# Side-chain changes in a minibinder against redox-active disulfide protein 2

The starting design is an 82-residue minibinder that lays two helices against bacterial redox-active disulfide protein 2. All structures and binding effects described here are computed, and none has been measured.

Target sequence: MEIKILGTGCSKCQKLAEATNAAAQALNLDYQLTKVTDIEKIMAYNVMSTPALVVDEQIKLTGRLASVDEIMTLLKSHTA

Starting design: SMMTLKLVQNIIGEYKEAVEEYDPNDEASFQQLKEALETIAENAGKIVRLLRRNGFSEELTQEIERELKRIRAEMIRKLEAN

Backbone model:
């Protein structure tokens, strides 16, 4: 499972990455998490706001934080 | 395209927020500003190229370029004051 956090290093971007790591670890997933800070790479996803959570090239949320529990639900739904 | 401009404006807002949130007594805000400086240095030229490739006016493109330079200069000034 490839997880990407799109953003330029804002506090929300860091918080989303931390919550996503916690959620994926709680589910015992085999995953890699990468921060994408390059504007050209972020643009390729056609998002209008950051932070963004991307799982296996699918946009799951943009422009907000989410709780560990909400992210666990998103990751479970992705693998189902 | 409108999506390009909205994303660029969002990212400029994140850089401004990092400057505004900076507190010399708050190490987390210092580290956040350092990271923002690194990414603005890498992204500024790319932002200008994206705007040109997407057909935005030279007036708007130059205005955004000047704003990015001003923000980066402010980041440097705040980090050097410590």
């Amino acid at each position: 499972m490839e997880i990407k956090i799109l953003g330029t290093g804002c506090s929300k971007c860091q918080k989303l990455a931390e919550a996503t790591n916690a959620a994926a670890q709680a589910l015992n997933l085999d995953y890699q998490l990468t921060k994408v800070t390059d504007i050209e790479k972020i643009m390729a996803y056609n998002v209008m706001s950051t932070p963004a959570l991307v799982v296996d090239e699918q946009i799951k949320l943009t422009g907000r934080l989410a709780s560990v529990d909400e992210i666990m639900t998103l990751l479970k739904s992705h693998t189902a | 395209s409108m999506m390009t401009l909205k994303l660029v404006q969002n990212i400029i807002g994140e850089y401004k927020e990092a400057v505004e949130e900076y507190d010399p007594n708050d190490e987390a805000s210092f580290q956040q500003l350092k990271e923002a400086l690194e990414t603005i240095a890498e992204n500024a030229g790319k932002i200008v190229r994206l705007l040109r490739r997407n057909g935005f006016s030279e007036e708007l493109t130059q205005e955004i370029e000047r704003e990015l330079k001003r923000i980066r200069a402010e980041m440097i000034r705040k980090l050097e004051a410590n």

The binder's first helix runs along the target's Met48–Thr50 loop and the hydrophobic Ile39, Ile42 and Met43. Its second helix reaches from the target's Thr8–Ser11 stretch to the acidic Asp38 and Glu40. Each design makes one change to the baseline, the best binder so far.

1. Binder Glu35, in the second helix, rests against target Gly9. Should E35S be avoided? Not necessarily; it is predicted to be neutral. Serine only grazes target Thr8 and Gly9, suggesting that the glutamate's contact adds little. The baseline stays.

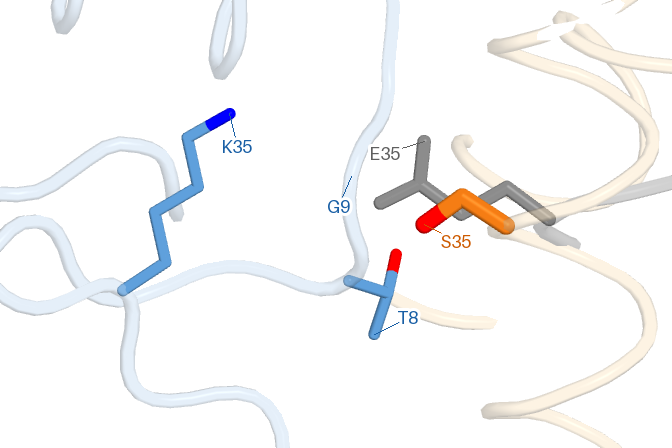
E35S beside target Thr8, Gly9 and Lys35, with the old side chain gray, the new one orange and target residues blue. Each close-up shows one of several predicted models, with close polar atoms joined by dashes; the description keeps to bonds found in a majority of the models.

2. Binder Ile11, in the first helix, touches target Thr8 and Ile39. Is I11F likely to gain or lose affinity? A gain is predicted. Phenylalanine keeps both contacts and reaches target Ile42, so the larger ring probably fills this hydrophobic patch better. Elsewhere, binder Glu14 settles against target Thr8, while binder Lys46 leaves target Ile39. I11F joins the baseline.

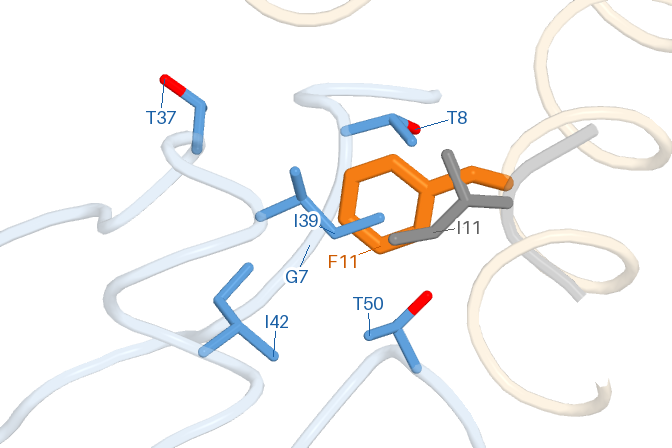
I11F among target Gly7, Thr8, Thr37, Ile39, Ile42 and Thr50.

3. Binder Val8, in the first helix, only brushes target Ile39. Would V8I be preferred over the baseline? No; neither is predicted to bind better. Isoleucine makes the same glancing contact, apparently too peripheral for an extra carbon to matter. Val8 stays.

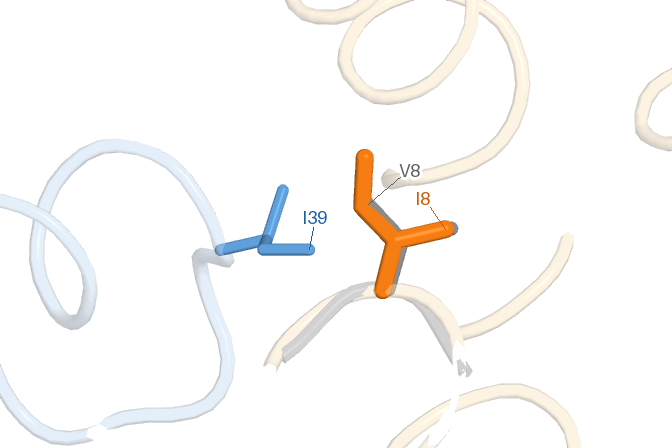
V8I near target Ile39.

4. Binder Leu50, in the second helix, lies against target Ile39 and Glu40. In which direction, if any, does L50M move binding? Predicted binding holds about level. Methionine also reaches target Met43, but the cost of ordering a more flexible chain may offset that contact. Leu50 stays.

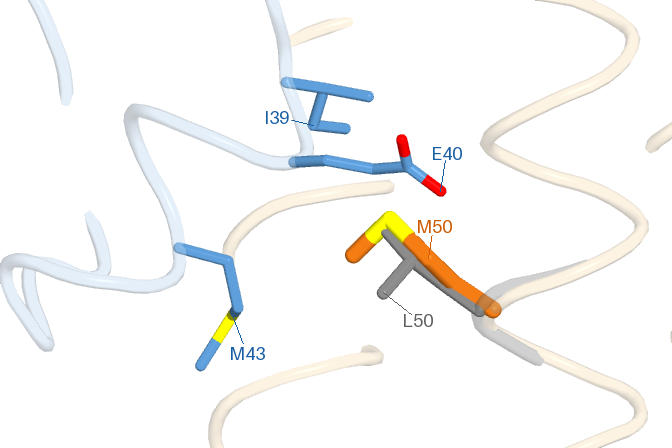
L50M with target Ile39, Glu40 and Met43.

5. Binder Ala36, in the second helix, has no lasting contact with the target. What consequence does A36M have for binding? Predicted binding becomes stronger. Methionine lies across target Thr8, Gly9 and Cys10, probably covering loop surface that alanine is too short to reach. Binder Glu35 also gains a hydrogen bond to target Gln14, and binder Arg53 a salt bridge to target Glu40. The baseline becomes I11F/A36M.

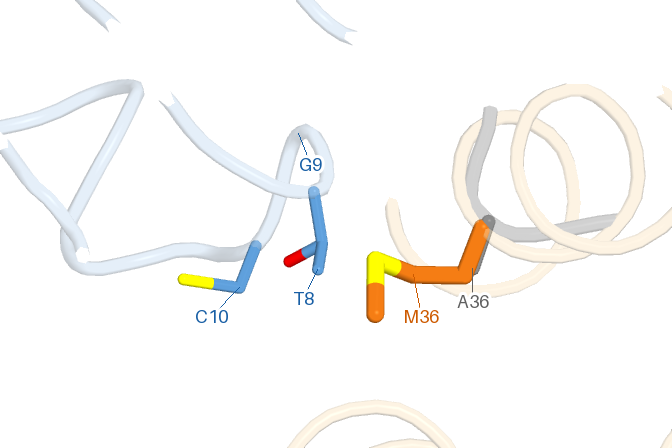
A36M beside target Thr8, Gly9 and Cys10.

6. Binder Asn43, in the second helix, hydrogen-bonds to the backbone of target Thr37 and Ile39 and nestles against the latter. Should N43L be avoided? Yes, predicted binding drops sharply. Leucine still touches target Ile39, but its side chain cannot form hydrogen bonds, which probably leaves backbone groups covered without partners. Among other shifts, binder Leu7 loses target Ile39 and Met48. Asn43 stays.

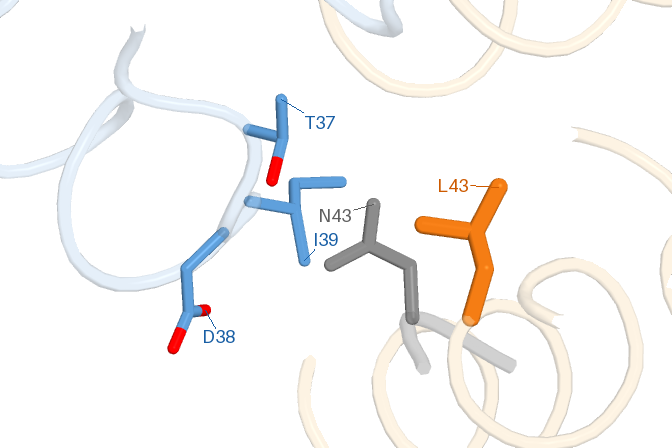
N43L with target Thr37, Asp38 and Ile39.

7. Binder Lys46, in the second helix, touches target Asp38 and Glu40 and forms a salt bridge with the aspartate. Is K46V likely to gain or lose affinity? A large loss is predicted. Valine meets target Ile39 and Glu40, but the salt bridge is gone, and binder Met3 and Leu7 lose some contacts. This acidic spot seems to favor a long, positive side chain. Lys46 stays.

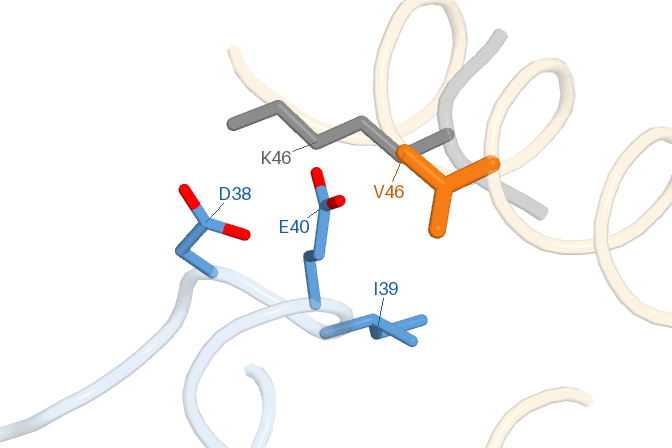
K46V near target Asp38, Ile39 and Glu40.

8. Binder Leu7, in the first helix, sits among target Ile39, Ile42, Met43 and Met48. Would L7V be preferred over the baseline? No, the baseline is predicted to bind better. Valine falls short of target Ile42, and binder Asn10 loses target Ser49. The shorter chain probably underfills the hydrophobic cluster. Leu7 stays.

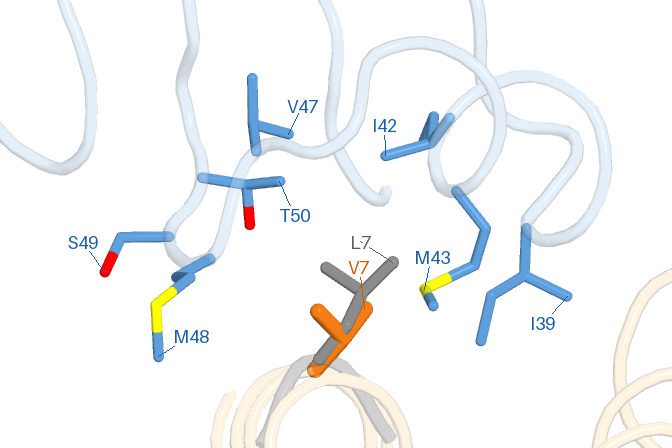
L7V among target Ile39, Ile42, Met43 and Val47–Thr50.

9. Binder Arg49, in the second helix, forms a salt bridge with target Glu40. Which way, if either, does R49Y shift binding? No clear shift is predicted. Tyrosine hardly reaches the glutamate, and binder Arg53 loses its bridge to it too. These charge pairs appear dispensable, perhaps because water competes for them. Arg49 stays.

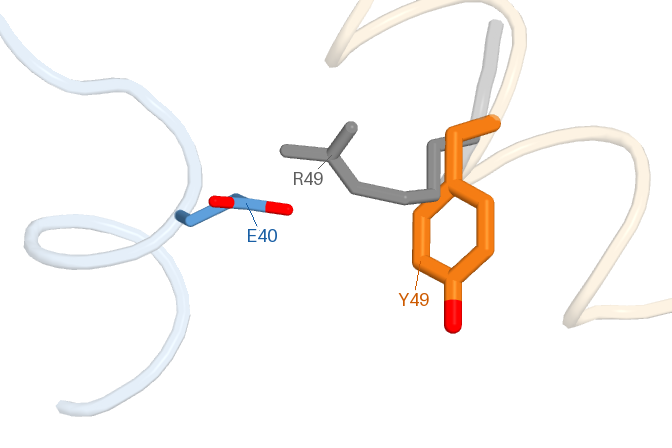
R49Y beside target Glu40.

10. Binder Asn10, in the first helix, touches target Ser49 and hydrogen-bonds to target Thr50. What does N10H do to binding? Predicted binding is essentially unchanged. Histidine contacts both residues and bonds to the threonine's side chain and backbone, so it plausibly does the same polar job. Asn10 stays.

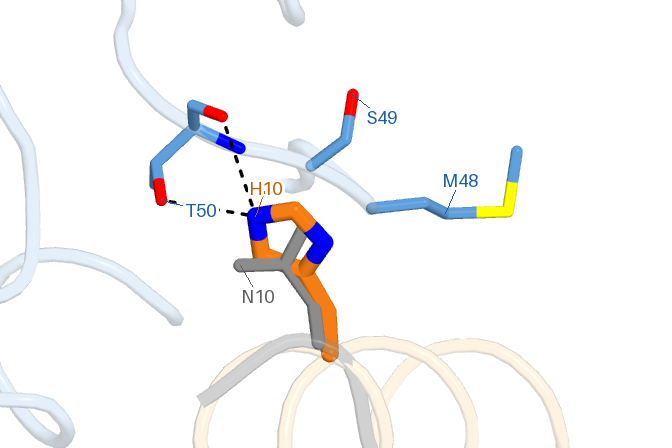
N10H with target Met48, Ser49 and Thr50.

11. Binder Glu35 hydrogen-bonds to target Gln14 in the current baseline. Should E35R be avoided? No, it boosts predicted binding. Arginine rests against target Gln14 and bonds to the backbone of target Gly9. Binder Gln32 gains a hydrogen bond to target Ser11, while binder Tyr15 leaves target Thr8. Since serine here is neutral, albeit on an earlier baseline, arginine's reach and hydrogen donors are a likelier explanation than removal of the acid. E35R joins the baseline.

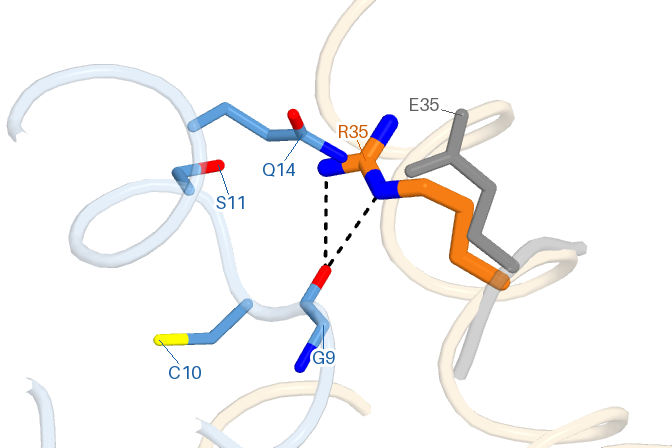
E35R near target Gly9, Cys10, Ser11 and Gln14.

12. Binder Asn10 now bonds to both the backbone and side chain of target Thr50 and still touches target Ser49. Is N10S likely to gain or lose affinity? It is expected to lose affinity. Serine only skims target Met48, Ser49 and Thr50. Though polar, it seems too short for the bonds that asparagine and histidine make. Asn10 stays.

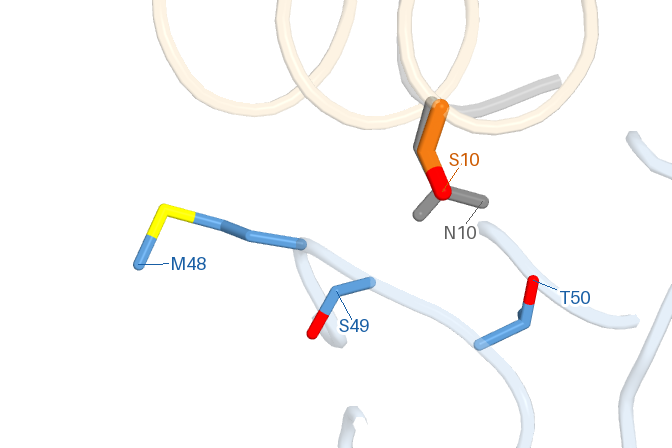
N10S beside target Met48, Ser49 and Thr50.

13. Binder Glu14, in the first helix, leans on target Thr8 and hydrogen-bonds to it and to target Thr50. Would E14D be preferred over the baseline? No; their predicted binding is about equal. Aspartate keeps the contacts with target Thr8 and touches target Cys10, but loses the other bond, which may be minor or offset by the new contact. Glu14 stays.

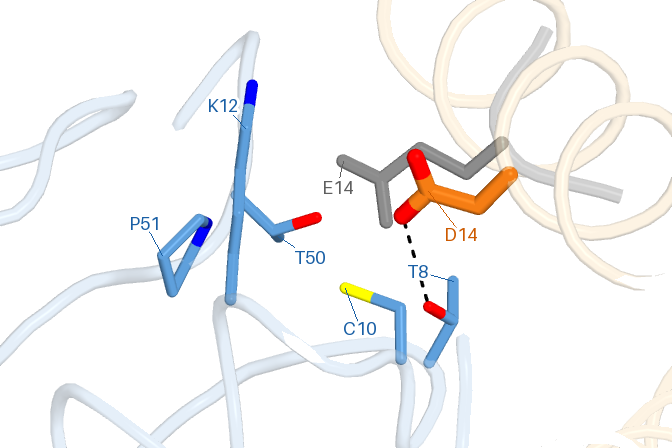
E14D among target Thr8, Cys10, Lys12, Thr50 and Pro51.

14. Binder Thr4, early in the first helix, makes faint contact with target Met43. In which direction, if any, does T4V move binding? In neither, by prediction. Valine sits more fully against the methionine, but this edge contact probably buries too little surface to matter. Thr4 stays.

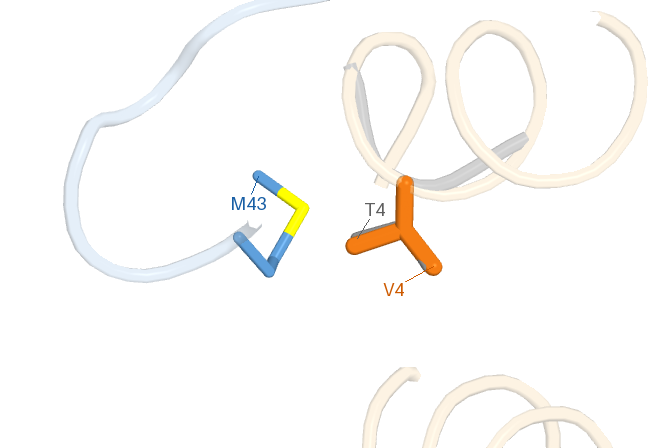
T4V near target Met43.

15. Binder Glu14 links target Thr8 and Thr50 through hydrogen bonds. What consequence does E14Q have for binding? Essentially none is predicted. Glutamine keeps both bonds and adds one to the backbone of target Thr50. The charge appears unnecessary, and all three residues tried here share the bond to target Thr8. Glu14 stays.

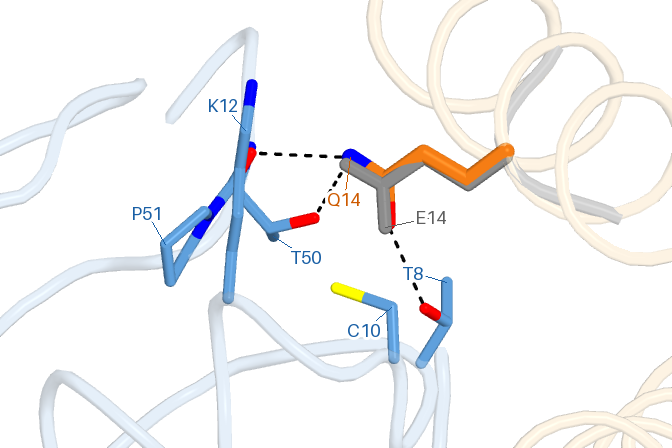
E14Q with target Thr8, Cys10, Lys12, Thr50 and Pro51.

16. Binder Leu7 contacts target Ile39, Ile42, Met43 and Met48. Should L7T be avoided? Yes, predicted binding drops. Threonine keeps only target Ile39 and Met43. Binder Asn10 and Arg35 also lose contacts, and binder Glu42 comes close to the like-charged target Asp38. As with valine, a short, branched side chain probably fills the site poorly, and a hydroxyl is ill suited to these nonpolar neighbors. Leu7 stays.

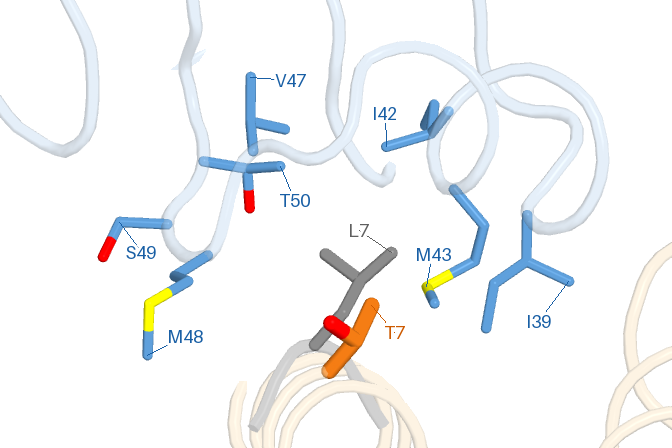
L7T among target Ile39, Ile42, Met43 and Val47–Thr50.

The best design overall is I11F/E35R/A36M. It is predicted to bind far better than the start, and its interface is modelled with confidence.

Final design: SMMTLKLVQNFIGEYKEAVEEYDPNDEASFQQLKRMLETIAENAGKIVRLLRRNGFSEELTQEIERELKRIRAEMIRKLEAN

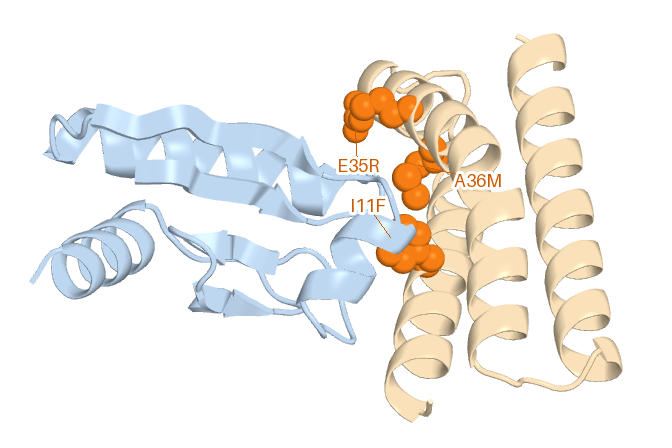
The final complex, with the target pale blue, the binder pale orange and the I11F/E35R/A36M side chains as orange spheres.

The predictions favor hydrophobic side chains large enough to reach the target: binder Leu7 and Phe11 at the patch around target Ile39 and Ile42, and binder Met36 over the target's Thr8–Cys10 loop. They also favor hydrogen bonds to the target's backbone, from binder Asn43, Arg35 and either asparagine or histidine at position 10, along with binder Lys46 opposite target Asp38.

Binder position 14 accepts acidic or neutral hydrogen-bonding residues, and positions 4, 8, 49 and 50 tolerate the changes tried. The predictions argue against shortening binder residues 7 or 10, and most strongly against trading the amide at 43 or the positive charge at 46 for a nonpolar side chain.